# Side-chain substitutions in a minibinder against Mog1

Target, the Ran-interacting Mog1 protein from Dothideomycetes: MAANQFKTVELFGGAIIADIPATFEDVSQIRQVPDNQEVYLDKEGFSSIVFDILERVEKNNDIEALKYHLSDIVDEDAGQTTLHSTGSAFLSKMPTTTAMTLLATSPPGEKQRGRPNEPDFVGVLLIVVRLQQQKTDIVIAINVPHLPGSYVKEDVDPAAGKYGNLLEAGKLVKEKVLESFEIKDWGLFVQEA

Starting minibinder, 63 residues: MFESDEEARDALIAAFAMMGNMKLFRRLLEQLEEQGGELSEKEIEFVERFAEKLEEIAEEARR

This is the structural model for those sequences.
């Protein structure tokens, strides 16, 4: 994944904007996606970004909410998913809005498909934007599959601070999203009774 | 490139499985079941690009 050029996309009818890599293509041009999601796939690789508008989860703190959203996304893979870092994130365009981020790695799609030449692991970089008054969590998942032949598995040891080209590229995408993400129309959010 | 509709469907499923979002993946499976497994022309073009990228990776891995 070459994350050296970015484009601004309008999400959810223009209510939200963000910058993503220029090679990422809107999946809705291929197949209908749920109304609460915007899904992009890298046309020059296998990475993706998903923007999810979800009901705010009631957890003891923002870190537990962040972990809940990761578990919800990876579902049956949660027990095999390694969480490498968590923390607060800063949204440059929305500096007073609570945001959390994490980096995790999950085993390949092997347990879903058992396919040969599957990734060594999938990197998951998550941003959760917490909107207390709107009772909403916006979950942004950046998935970067570590494919042998394209990346060197031995370059990746997050515990030692070694991320390799793929995870470093994913971190750059995350940073660009944090710098650019902005809610333009707050009427987007549906309140539940 | 695909010998059957079933092979093309498997490629689409594999592409979406890599996104790491199980809720979206399950919704895709439900939609495919309702359709009877036939893919649109755009879906076929997408999975053909995806399959070409996988072949490139497999060739590099054999070196």
């Amino acid at each position: 994944m070459a994350a050296n050029q970015f484009k601004t996309v309008e999400l959810f009818g223009g209510a939200i904007i963000a910058d993503i890599p220029a090679t990422f293509e809107d999946v809705s041009q291929i197949r209908q996606v749920p109304d609460n999601q915007e899904v992009y796939l890298d046309k020059e690789g296998f990475s993706s970004i998903v923007f999810d508008i979800l009901e705010r989860v009631e957890k003891n703190n923002d870190i537990e909410a962040l972990k809940y959203h990761l578990s919800d996304i990876v579902d049956e893979d949660a027990g095999q998913t390694t969480l490498h870092s968590t923390g607060s994130a800063f949204l440059s365009k929305m500096p007073t809005t609570t945001a959390m981020t994490l980096l995790a790695t999950s085993p390949p799609g092997e347990k879903q498909r058992g396919r040969p030449n599957e990734p060594d692991f999938v990197g998951v970089l998550l941003i959760v934007v917490r909107l207390q008054q709107q009772k909403t969590d916006i979950v942004i998942a950046i998935n970067v599959p570590h494919l042998p032949g394209s990346y060197v598995k031995e370059d990746v040891d997050p515990a030692a601070g070694k991320y390799g080209n793929l995870l470093e590229a994913g971190k750059l995408v995350k940073e660009k999203v944090l710098e650019s993400f902005e809610i333009k129309d707050w009427g987007l959010f549906v309140q539940e009774a | 490139m695909f010998e059957s509709d079933e092979e093309a469907r498997d490629a689409l499923i594999a592409a979406f499985a890599m996104m790491g979002n199980m809720k979206l993946f399950r919704r895709l499976l439900e939609q495919l079941e309702e359709q009877g497994g036939e893919l649109s022309e755009k879906e076929i073009e997408f999975v053909e690009r995806f399959a070409e990228k996988l072949e490139e990776i497999a060739e590099e891995a054999r070196r």

The site combined a hydrophobic surface, including target V27, I30, V39, L41 and F46, with charged residues such as target R31, D72 and D75. All three binder helices reached it. Every structure and outcome described here was predicted computationally, not measured. Each trial modified the parent sequence, meaning the best design up to that point.

## Trial 1. Positions 12, 43 and 50

The substitutions L to K at position 12, E to K at position 43 and F to W at position 50 ranked worse. The variant could not be placed reliably on the target. Binder E43 had formed a salt bridge with target R31, which lysine might repel, but the other substitutions could also have been responsible.

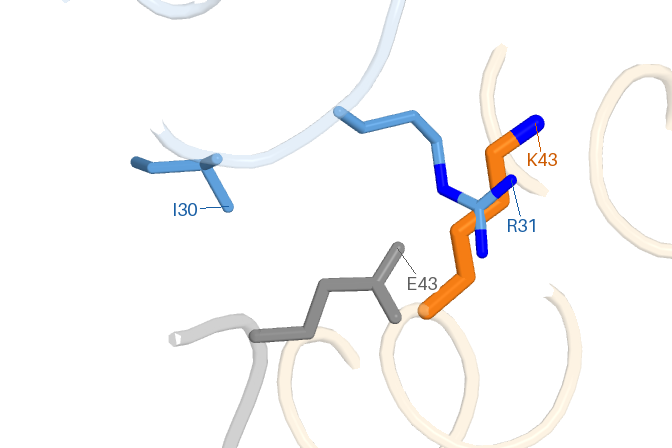
E to K at position 43, overlaid on the parent's pose, with the old side chain gray, the new one orange, and target I30 and R31 blue. Dashes in these pictures mark polar contacts in a single prediction; the text follows the consensus of the predictions, so the two can differ.

## Trial 2. Positions 27 and 57

Changing R to S at position 27 and I to V at position 57 gave a predicted gain. Serine largely gave up arginine's packing on target P34, while valine stayed against target F46. Binder K53 added hydrogen bonds to the backbone of target D42 and G45, suggesting that helix 3 sat more snugly. Both substitutions were carried forward, their separate contributions unknown.

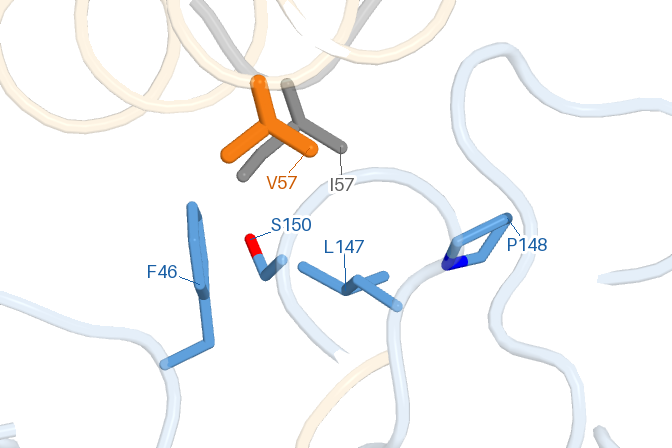
I to V at position 57, with target F46, L147, P148 and S150.

## Trial 3. Position 24

With L to I at position 24, the ranking was essentially unchanged. Packing moved from target V39 to Q37 and V50, and a backbone hydrogen bond with target I73 passed from binder M22 to K23. This surface apparently accepted either hydrophobic shape, and leucine was retained.

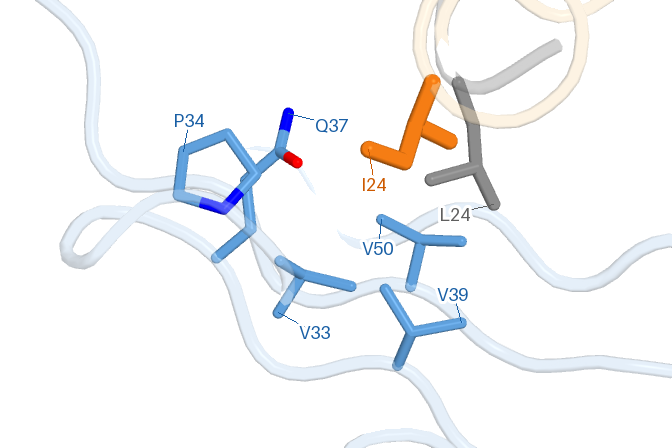
L to I at position 24, with target Q37, V39 and V50.

## Trial 4. Positions 46 and 53

The pair F to E at position 46 and K to P at position 53 produced a predicted loss, with no dependable bound arrangement. Binder F46 had rested on target I30 and L41, a poor setting for a charge. Binder K53 had hydrogen-bonded to the backbone of target D42, K43 and G45, whereas proline cannot donate such bonds and tends to disrupt helices. Either substitution might have sufficed.

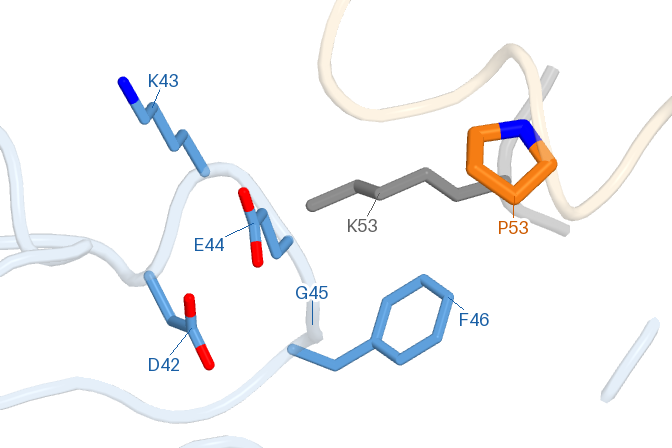
K to P at position 53, overlaid on the parent's pose, with target residues D42 through F46.

## Trial 5. Positions 32, 57 and 58

Together, L to F at position 32, V to I at position 57 and A to K at position 58 ranked worse. The binder's placement became uncertain. Isoleucine had been accommodated in the starting design, so suspicion fell more on the larger side chains at position 32, previously against target R31, and position 58, previously just reaching target N117.

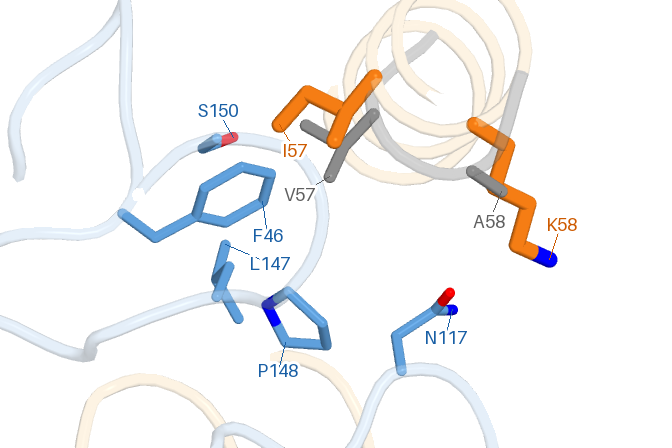
V to I at position 57 and A to K at position 58, with target F46, N117 and L147.

## Trial 6. Positions 42 and 43

Substituting K to H at position 42 and E to Q at position 43 made little difference, and neither was kept. Binder H42 hydrogen-bonded to target Q29, and binder Q43 to the backbone of target I30. These bonds may have offset the loss of the salt bridge with target R31.

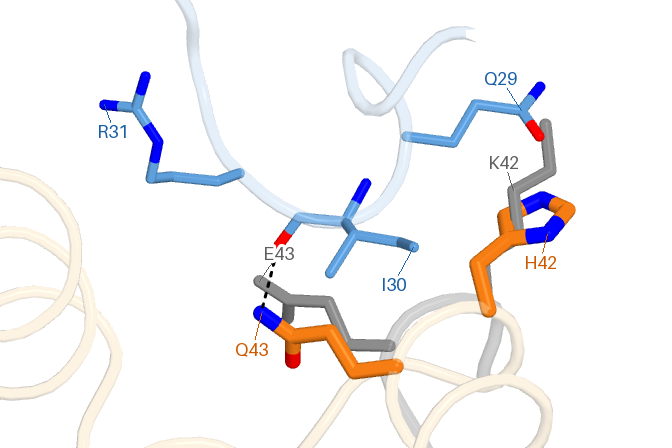
K to H at position 42 and E to Q at position 43, with target Q29, I30 and R31.

## Trial 7. Positions 31 and 50

A variant with Q to E at position 31 and F to D at position 50 ranked level with the parent sequence, which was retained. Binder E31 replaced a hydrogen bond to target R31 with a salt bridge, while binder D50 lost most of the packing on target F46. The effects may have cancelled, or both may have been small.

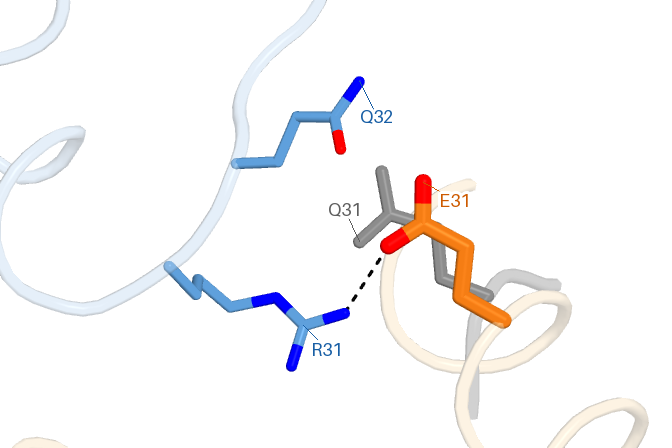
Q to E at position 31, with target R31 and Q32.

## Trial 8. Positions 18 and 40

Changing M to S at position 18 and S to G at position 40 led to a predicted loss. Methionine had lain against target F46, P119, P145 and L147, whereas serine only grazed the prolines. A hydroxyl may have suited this nonpolar patch poorly, or glycine may have loosened the binder loop near target I30.

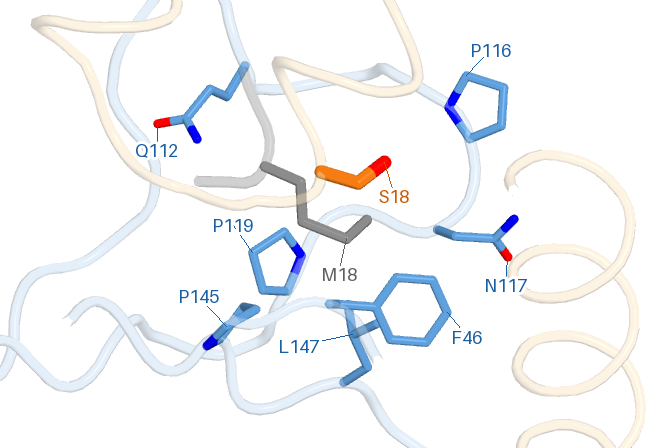
M to S at position 18, with target F46, P119, P145 and L147.

## Trial 9. Positions 10 and 29

The substitutions D to E at position 10 and L to N at position 29 were roughly neutral and were not adopted. The longer glutamate kept the salt bridge to target R115 and added one to R113, while asparagine lost a marginal contact with target K111. Extra charge pairing brought no evident benefit in this combination.

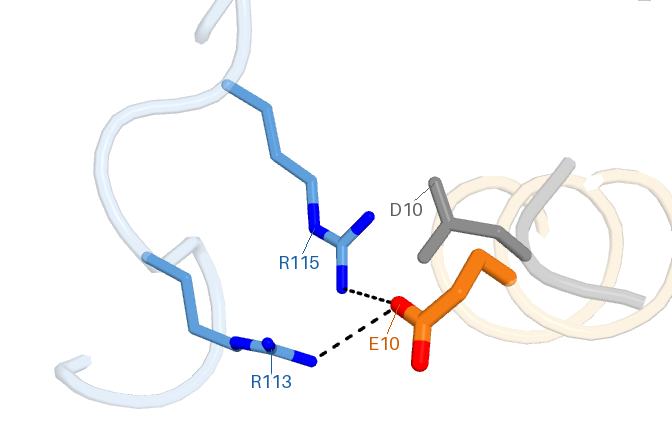
D to E at position 10, with target R113 and R115.

## Trial 10. Positions 25, 31 and 43

Combining F to W at position 25, Q to E at position 31 and E to H at position 43 ranked worse. No reliable complex emerged. Binder E31 had been tolerated in trial 7, so likelier causes were tryptophan's bulk near target K111 or the removal of binder E43's charge beside target R31.

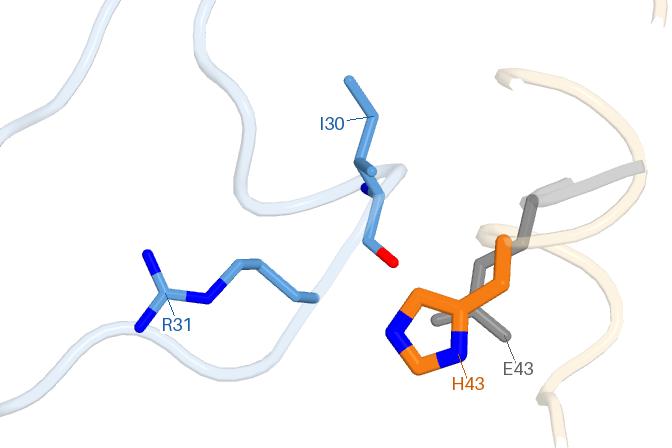
E to H at position 43, with target I30 and R31.

## Trial 11. Positions 12, 28 and 53

For L to I at position 12, L to A at position 28 and K to G at position 53, the result was a predicted loss. The binding geometry was unresolved. Alanine shortened a side chain that had leaned on target R31, and glycine removed the amine that had bonded to the target backbone. As in trial 4, binder K53 was implicated but not tested alone.

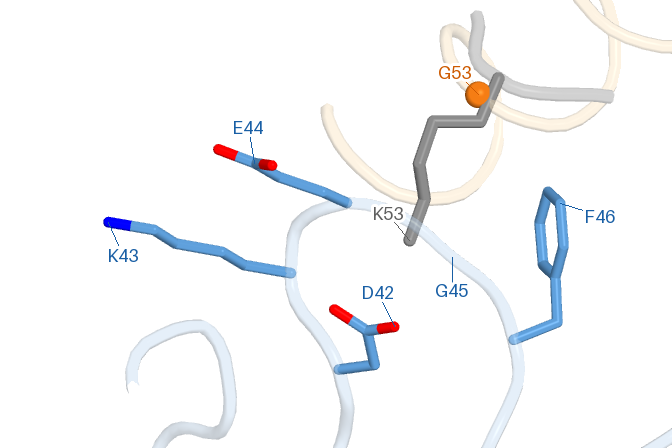
K to G at position 53, with target residues D42 through F46.

## Trial 12. Positions 20 and 46

With G to H at position 20 and F to I at position 46, the design ranked worse and had no convincing docked position. Binder G20 had sat in a loop near target I73, V122 and N143, where histidine may not have fitted. Isoleucine might also have covered target I30 and L41 less well than the aromatic ring.

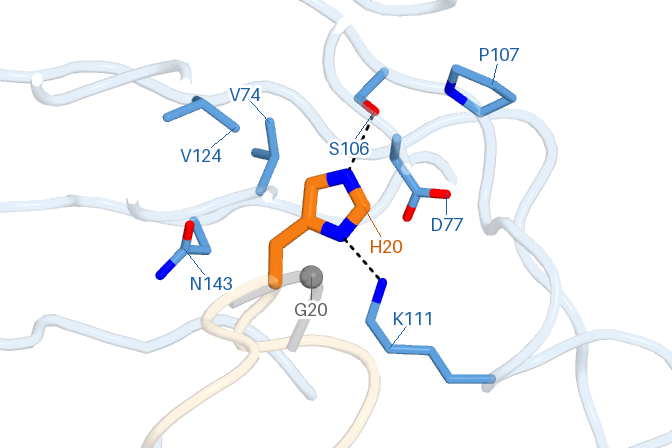
G to H at position 20, with target V74, D77, K111 and N143.

## Trial 13. Positions 22 and 27

The pair M to R at position 22 and S to Q at position 27 ranked better and entered the parent sequence. Arginine preserved the packing on target V74 and added a salt bridge to D77, matching this acidic loop. Glutamine, longer than serine, hydrogen-bonded to target Q37, and binder N21 gained a hydrogen bond to target N143. These polar contacts plausibly outweighed some packing lost along helix 1.

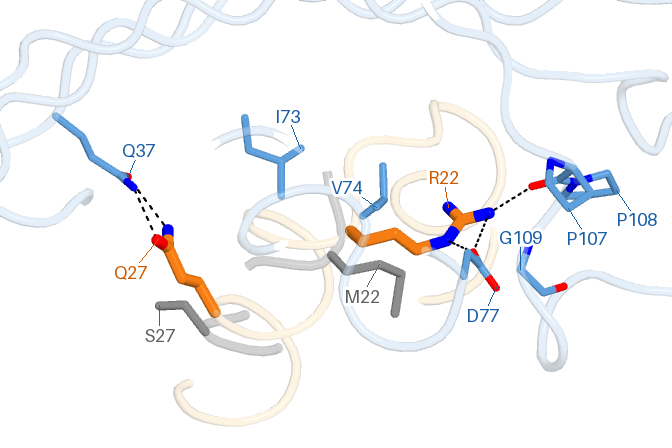
M to R at position 22 and S to Q at position 27, with target Q37, V74 and D77.

## Trial 14. Positions 25 and 43

Substituting F to I at position 25 and E to I at position 43 brought a predicted loss. Binder I25 failed to maintain the contact with target K111. Binder I43 still touched target I30 but could not pair with R31. Since that salt bridge had been dispensable in trial 6, the cost may have come from lacking any polar replacement, or from position 25.

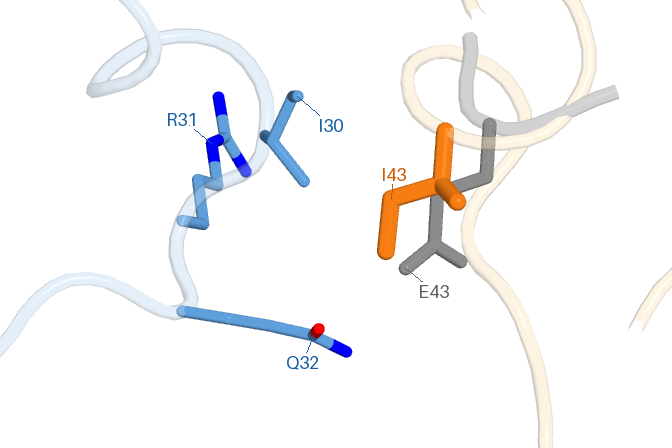
E to I at position 43, with target I30, R31 and Q32.

## Trial 15. Positions 16, 19 and 25

Together, F to W at position 16, M to I at position 19 and F to Y at position 25 yielded a predicted gain, and all were kept. Binder F16 had only brushed target R31, whereas the larger tryptophan lay against V27, R31 and L41. Binder I19 held on to target L41 and added N143, and binder Y25 remained on target K111. Fuller coverage of the hydrophobic surface was a likely explanation, although no substitution was isolated.

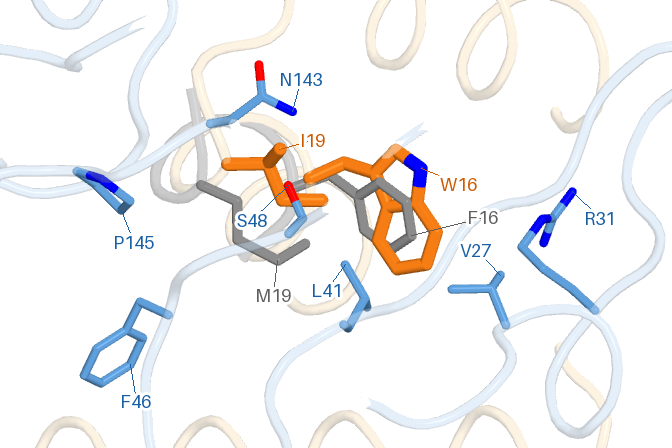
F to W at position 16 and M to I at position 19, with target V27, R31, L41 and N143.

## Trial 16. Position 18

On its own, M to A at position 18 ranked better and was adopted. Methionine's packing on target F46, P119 and L147 gave way to glancing contacts, while binder V57 gained packing on L147. The contacts did not clearly explain the result. Alanine is nonpolar and favors helices, which may distinguish it from the serine of trial 8, though that variant also altered position 40.

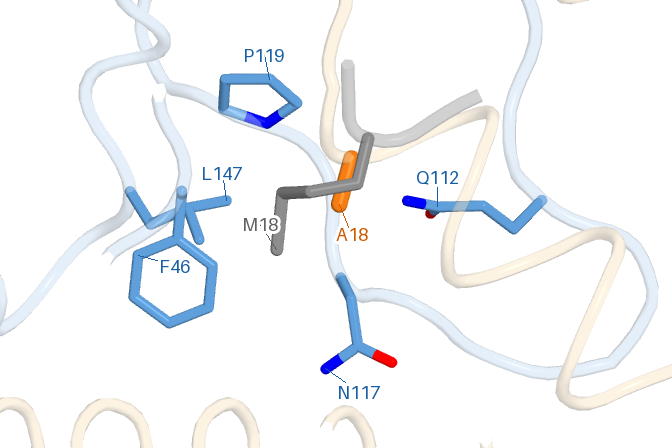
M to A at position 18, with target F46, N117, P119 and L147.

## The final design and the target's preferences

The best design came from trial 16: MFESDEEARDALIAAWAAIGNRKLYRQLLEQLEEQGGELSEKEIEFVERFAEKLEEVAEEARR

It ranked far better than the starting design, and its interface was predicted with confidence. It differed from the start by carrying W16, A18, I19, R22, Y25, Q27 and V57.

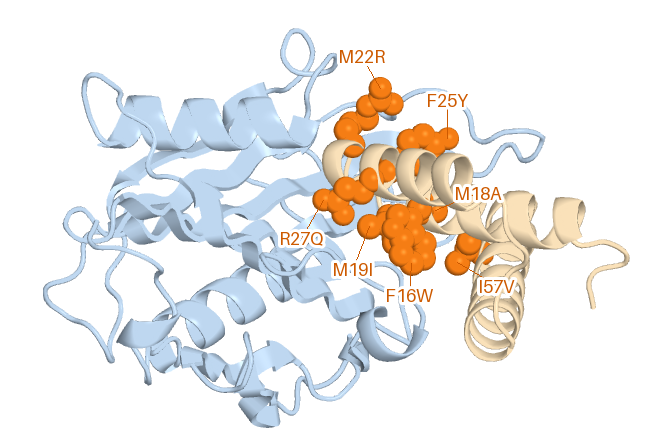
The final complex, with the target pale blue, the binder pale orange, and side chains that differ from the start as orange spheres.

The predictions favored hydrophobic coverage of target V27, I30 and L41 by binder W16, I19 and F46, with an aliphatic residue at position 24 against target V39 and V50. Around target F46, they favored binder V57 beside a lysine at position 53 that could hydrogen-bond to the target backbone. At position 18, a small nonpolar side chain was preferred despite making less contact.

The favored polar residues complemented the target's charges. In the final model, binder R22 paired with target E76, binder K23 with target D52 and D72, and binder R26 with target D75. Binder Q27 hydrogen-bonded to target Q37, and binder E43 paired with target R31, although glutamine was tolerated there alongside binder H42.

The predictions argued against replacing binder G20, F46 or K53, and against lysine, histidine or isoleucine at position 43, tryptophan or isoleucine at position 25, and serine at position 18. Each of these cautions rested on combined substitutions, so the blame on any single residue remained an inference.